Minibinder substitutions against a Rathayibacter ChrR-like cupin domain

The site on this target, a ChrR-like cupin domain-containing protein from Rathayibacter, poses a problem of shape and polarity. Leucines, valines and aromatic rings from strands, loops and helices lie among tyrosine hydroxyls, glutamates and exposed backbone. A binder has to cover the oily surface without leaving those polar groups short of partners.

Target sequence, possibly one domain of the protein: MLNQSEHSVPVLFRTLANGGFGESALTFEPLTSDGRSGVEIHRLYTAAETGGSAAAVVRYLPGATAKTHRHTGHELIYVVSGELETEAGRHPAGSLLSLSPDSVHTPRSPLGCLALVVWEKAVQPL

Starting binder, 74 residues: QKSEEEYQKEFAILFMQIIFFLIKKAGGKPKPAERVFKTLLKLFPGNEEIKKAYEAFKKGDYEKLEFYYKKLAQ

In silico complex, binder last:
Amino acid sequence: MLNQSEHSVPVLFRTLANGGFGESALTFEPLTSDGRSGVEIHRLYTAAETGGSAAAVVRYLPGATAKTHRHTGHELIYVVSGELETEAGRHPAGSLLSLSPDSVHTPRSPLGCLALVVWEKAVQPL
Amino acid sequence: QKSEEEYQKEFAILFMQIIFFLIKKAGGKPKPAERVFKTLLKLFPGNEEIKKAYEAFKKGDYEKLEFYYKKLAQ
């Protein structure tokens, strides 16, 4: 039983969050549109910068809610921690939600959550 | 069923995919891609492979950047 191969084998990964998961290092601003309460945003880029898409890290504090609202474009939501509730149910960490243009939803997060959100603007008919 | 660490890994992989999308769309070292990278570094401050990937991005060494991305995705 020689451990030289085990010692010399590179660790294929280190723990990804080996210095902790740094959510607290991000700067969040309140996101209050659509009657949102307890929702904060750290913007990654805007549609103006890319010609059509935007992305952000969104934090729902415990008890966060929003009023029912309509999406104008496609939206992807990946829940990294906590839980997001919608009309389709409870979406815990690991959930990927795809919201079609013109869909309507009323999100809330009683326990809080952190998510990556990517938006695309819908093409407006003439 | 997945651990918190596995969900965080998927999160990091998504950030890297966004970075590659932005590079492919705009070329060079687009400011939005660097901003996404800096956020990724803040989210995972102890991860040496993410740090090495960022150094490759800063140098414009996209072959090496892809190498570190693939290591993260394994």

All structures and outcomes here are computed, and none is measured. The binder's first helix runs from target T15 past Y78 and L116 to T50, while its second helix and the following loop meet target Y45, L44, L26 and F21. Substitutions are always in the binder, and each mutant is compared with the parent sequence, the best design up to that point.

L14→V is predicted to bind much worse. Binder L14 rests against target Y78 and L116, and with valine no reliable complex emerges. The shorter side chain probably cannot reach both, and its branch near the backbone suits a helix less well.

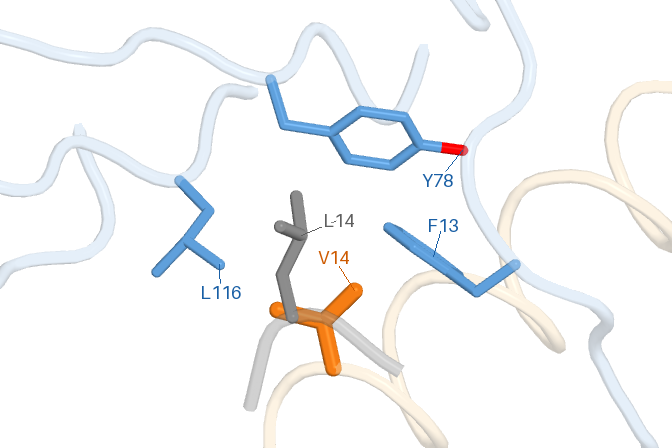
L14→V near target F13, Y78 and L116, with the old side chain gray, the new one orange and target residues blue. Each close-up shows one of several predicted models, with close polar atoms joined by dashes; only those that persist from model to model count as bonds in the text.

With K42→Y, predicted affinity falls sharply. Binder K42, in the second helix, lies against target L26, and the mutant has no dependable binding geometry. Lysine can offer its carbon chain to a leucine while bending its charge toward water, which a rigid ring may be unable to imitate.

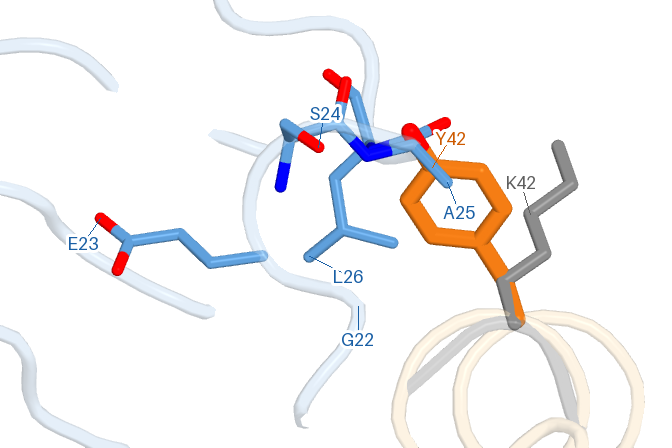
K42→Y, overlaid on the parent pose, beside target G22, E23 and L26.

F44→S together with G46→K is expected to hurt badly. In the binder's loop, F44 covers target L16, A17 and F21, while G46 only grazes target N18 and G19. The mutant cannot be placed with confidence. Losing the ring is a plausible cause, but replacing a flexible glycine could also strain the loop.

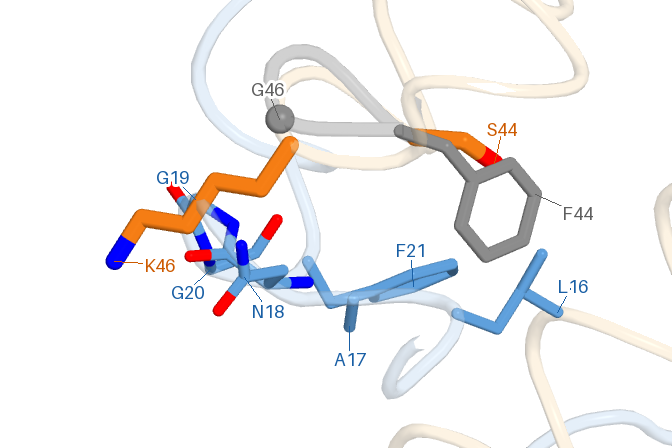
F44→S and G46→K, overlaid on the parent pose, near target L16 through F21.

The F21→N mutant is inferior by the score. Binder F21, in the first helix, only brushes target S53, and asparagine makes no lasting contact. Elsewhere, binder F11 loses target V57, binder F44 loses target A17, and binder K25 loses its hydrogen bond to the target T50 backbone. The ring may therefore help position other residues.

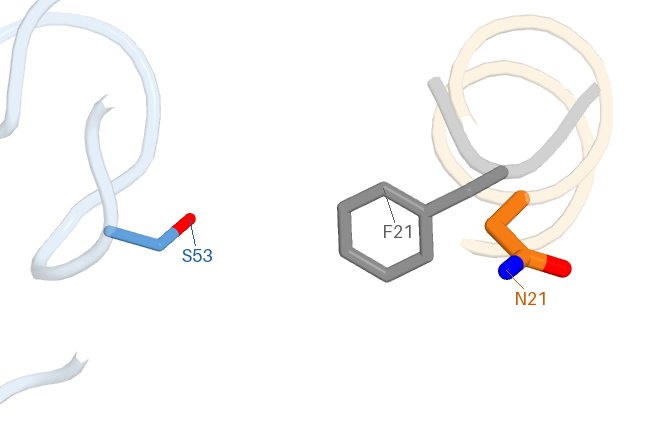
F21→N beside target S53.

Combining E5→D with F15→Y makes predicted affinity fall steeply. In the parent, binder E5 touches target T15, and binder F15 sits on target L44 and L116. The mutant yields no trustworthy arrangement. A hydroxyl among leucines could be costly to bury, and aspartate favors helices less than glutamate does, but the two effects cannot be separated.

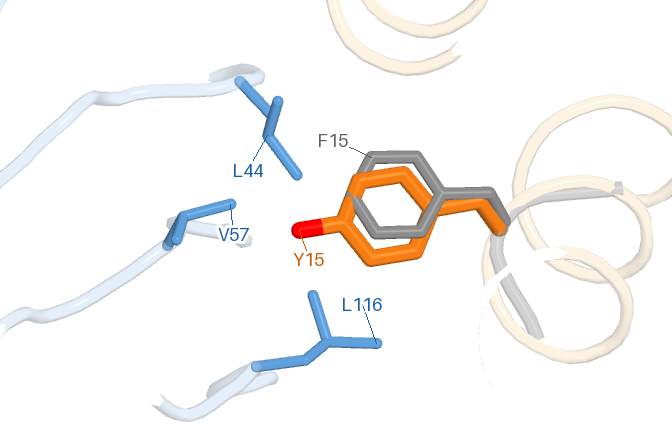
F15→Y, overlaid on the parent pose, near target L44, V57 and L116.

F44→W is predicted to bind far worse. The phenylalanine's fit against target L16, A17 and F21 gives way to an uncertain placement of the whole binder. Since tryptophan is also aromatic, this patch seems to select for size and shape as well as nonpolar character.

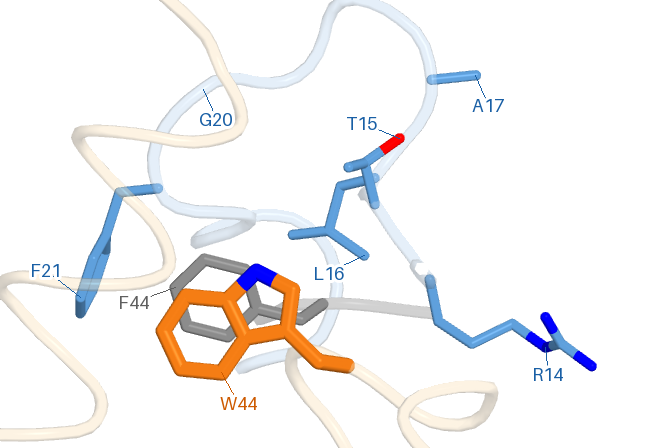
F44→W near target L16, A17 and F21.

A mutant carrying L43→T and E48→F is greatly inferior by the score. Binder L43 nestles against target F21 and L26 and forms a backbone-to-backbone hydrogen bond with target G22, whereas binder E48, in the third helix, has no regular target partner. No convincing complex remains. Threonine offers less nonpolar surface, though an added ring at 48 might also disturb the fold.

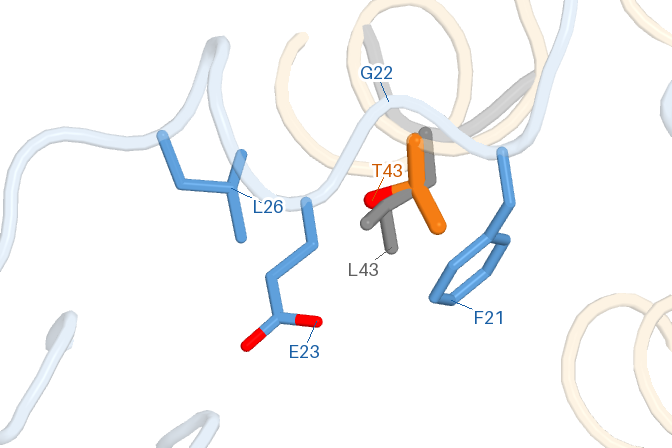
L43→T, overlaid on the parent pose, near target F21, G22 and L26.

Q8→R with F44→T is expected to hurt severely. Binder Q8 and F44 both touch target F21, and the mutant has no well-defined docking. The pair brings a charge to this nonpolar patch and takes a ring away, so either could be responsible. Every replacement at 44 so far is consistent with a preference for phenylalanine.

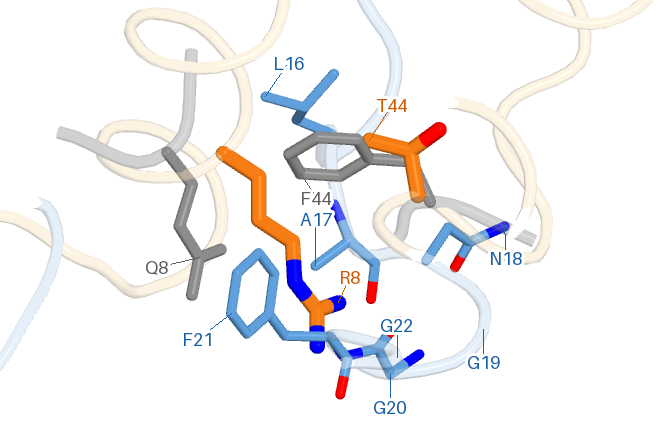
Q8→R and F44→T, overlaid on the parent pose, near target L16 through G22.

Q8→K on its own is predicted to bind worse. Lysine still lies on target F21, as glutamine does, but binder F44 slips off target L16 and A17, and binder F11 leaves target V57. A charge that needs water may loosen the surrounding hydrophobic cluster.

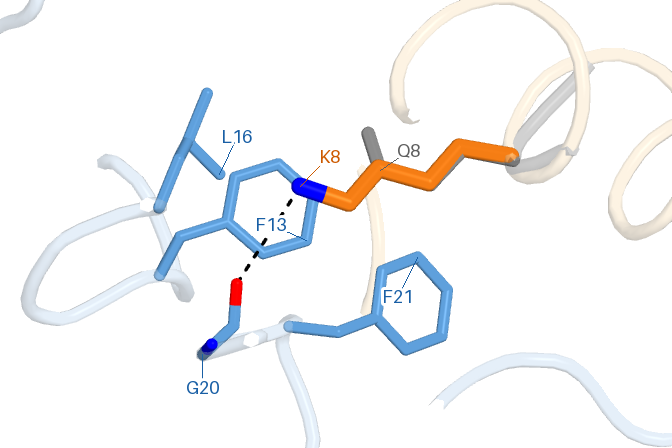
Q8→K near target L16 and F21, with the parent overlaid on the mutant's pose.

Predicted affinity falls with R35→T. Binder R35 reaches from the second helix to form a salt bridge with target E49 and a hydrogen bond to the target L44 backbone. Threonine merely touches L44, and the bond from binder K25 to target T50 also disappears. Arginine's length and charge appear to suit this polar edge.

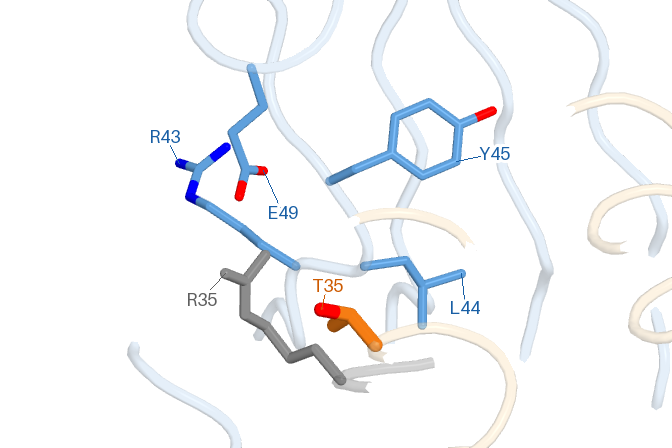
R35→T near target L44, Y45 and E49.

P30→S is predicted to bind better. Neither residue makes a sustained target contact from this loop between the binder's first two helices, although binder R35 now also leans on target L44. The contacts explain little, but a more flexible loop might let the helices settle. S30 enters the parent sequence.

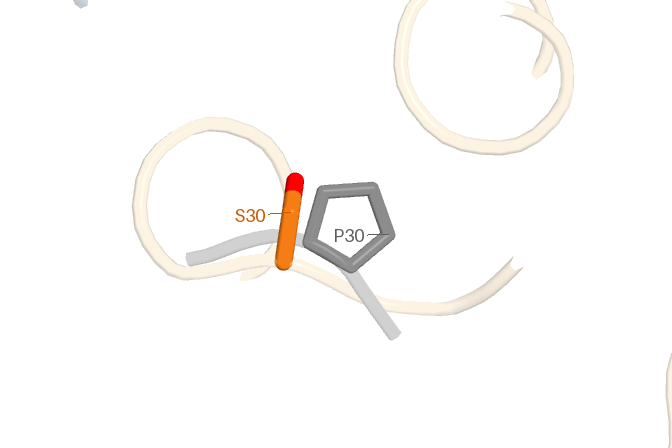
P30→S, with no target residue close enough to be drawn.

L14→I plus R35→L is expected to hurt greatly. Binder L14 normally meets target Y78 and L116, and binder R35 meets target L44 and E49, but this mutant finds no credible position. Both substitutions are suspect. Isoleucine branches near the backbone, as valine does, and leucine cannot make arginine's polar bonds.

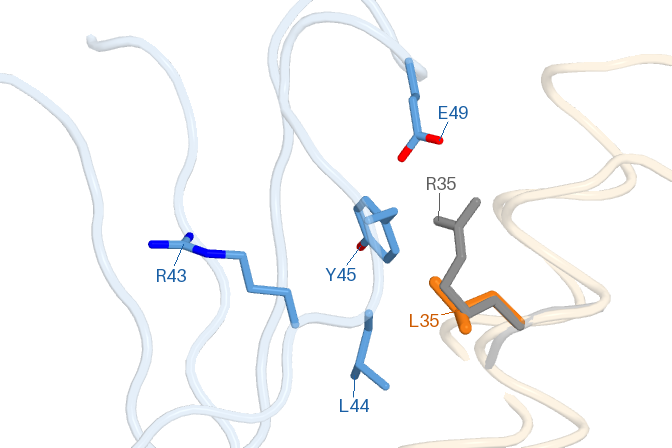
R35→L, overlaid on the parent pose, near target L44, Y45 and E49.

A26→K is inferior by the score. Binder A26, late in the first helix, stays clear of the target, while lysine reaches the target E49 backbone and forms a hydrogen bond. Binder R35 meanwhile stops packing against target L44. An exposed hydrogen bond competes with water and may be worth too little to offset that disturbance.

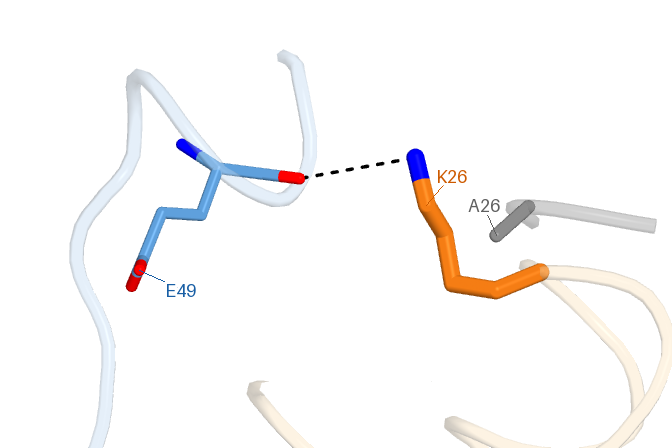
A26→K beside target E49.

With L22→S, predicted affinity falls a long way. Binder L22 lies against the ring of target Y45, and the serine mutant gives no reliable bound structure. A small polar side chain probably leaves that ring partly uncovered.

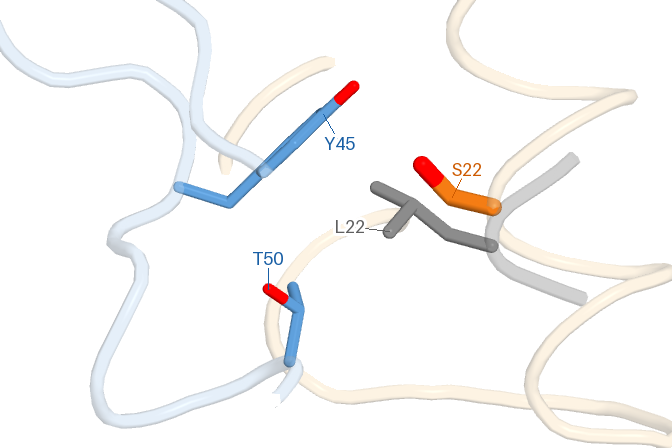
L22→S near target Y45 and T50.

Y7→I is expected to help. Isoleucine keeps the backbone hydrogen bond from binder position 7 to target Y78 and the contacts with target A93 and G94, and adds packing against target Y78 and V80. Binder K2 gains a hydrogen bond to the target G94 backbone, though binder F11 loses target V57 and binder R35 stops packing on target L44. A compact aliphatic group apparently fits this corner more closely. I7 joins S30 in the parent sequence.

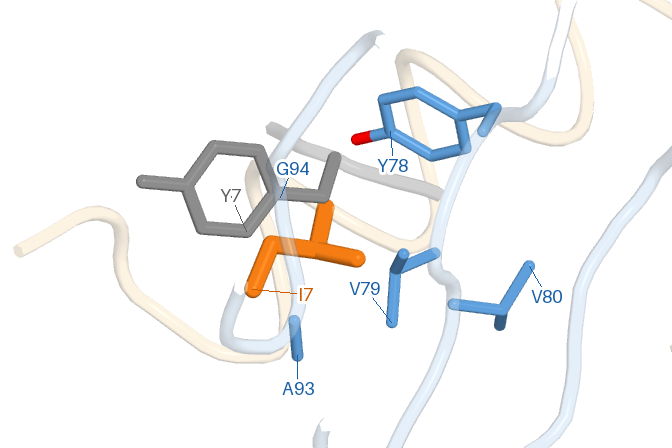
Y7→I near target Y78, V80, A93 and G94.

The pairing of E5→Y and L22→I is predicted to bind far worse. Binder E5 only skims target R14 and T15, whereas tyrosine settles on target F13, and position 22 still touches target Y45. The binder shifts, bringing its Q8 and K9 onto target F13, breaking its I7 hydrogen bond to target Y78 and pulling its L43 off target F21. The new ring may drag the helix aside, but isoleucine's shape could contribute too.

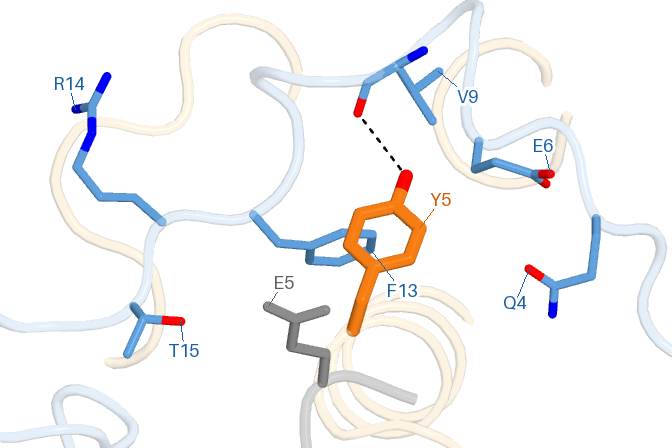
E5→Y near target F13, R14 and T15.

V36→F is far inferior by the score. Binder V36, in the second helix, touches target Y45, and phenylalanine extends this to target L44 and A55. However, binder I18 loses target L116, and binder K25 no longer packs against target T50. The bulkier residue may wedge the first helix away.

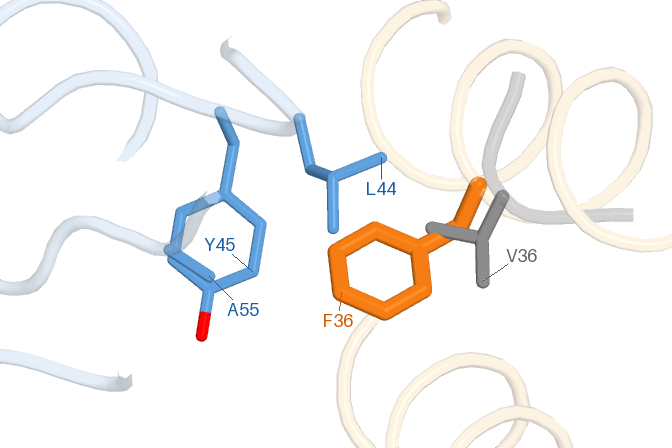
V36→F near target L44, Y45 and A55.

E10→N with I13→V leaves predicted affinity about the same. Asparagine stays against target Y78 but lacks the hydrogen bond that binder E10 makes there, and binder position 13 is away from the target in both designs. Binder E49 also loses touch with target L12. The hydrogen bond seems dispensable in this combination. The parent sequence is unchanged.

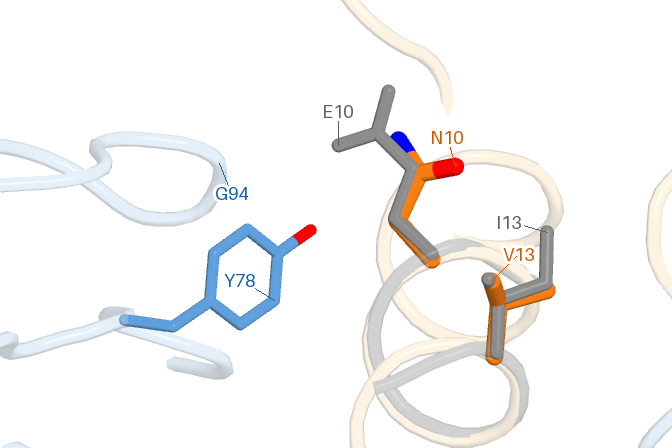
E10→N and I13→V with target Y78 and G94.

With Q8→L and F15→L together, predicted affinity rises. Binder L8 takes over glutamine's contact with target F21, while binder L15 keeps target L116 but gives up target L44. Binder K2 loses its bond to target G94, binder F11 loses target Y78, and binder E49 loses target L12, so the gain is not one of added contacts. Leucine may suit the F21 ring better than glutamine or lysine does, but neither substitution can be credited alone. Both are kept.

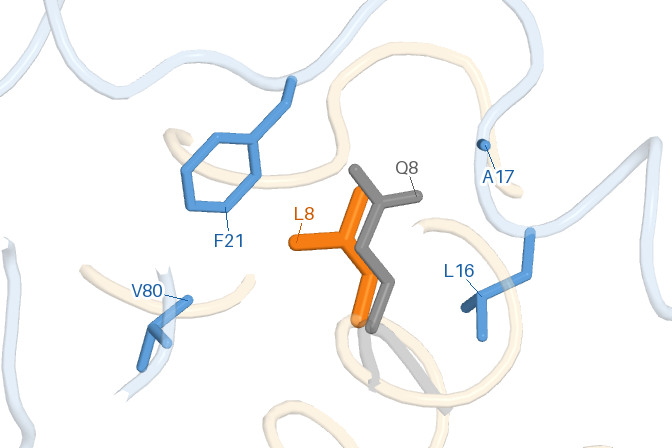
Q8→L near target L16, A17, F21 and V80.

The best design overall carries Y7→I, Q8→L, F15→L and P30→S. It is predicted to bind far better than the starting binder, with a confidently modelled interface.

Final sequence: QKSEEEILKEFAILLMQIIFFLIKKAGGKSKPAERVFKTLLKLFPGNEEIKKAYEAFKKGDYEKLEFYYKKLAQ

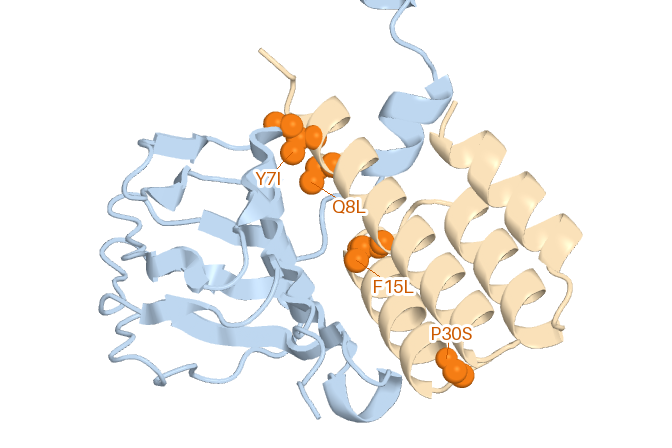
The final complex, with the target pale blue, the binder pale orange and side chains that differ from the start shown as orange spheres.

For this target, the predictions favor closely fitted nonpolar side chains along the binder's first helix: isoleucine at 7 against target Y78 and V80, leucine at 14 against target Y78 and L116, and leucine at 22 on target Y45. Leucines at 8 and 15 are favored as a pair. Binder F11 and I18 complete this face, though neither is varied here. The second helix and its loop do best with valine at 36, lysine at 42 and phenylalanine at 44, and probably leucine at 43. At the polar edge, arginine at 35 pairs with target E49 and the L44 backbone. Off the main contact surface, the predictions prefer phenylalanine to asparagine at binder 21 and serine to proline at binder 30.

They disfavor larger rings at binder 36, 42 and 44, shorter side chains at 14, 22 and 35, and lysine at 8 or 26. A new contact is no guarantee of better predicted binding, especially when it costs packing elsewhere along the helices.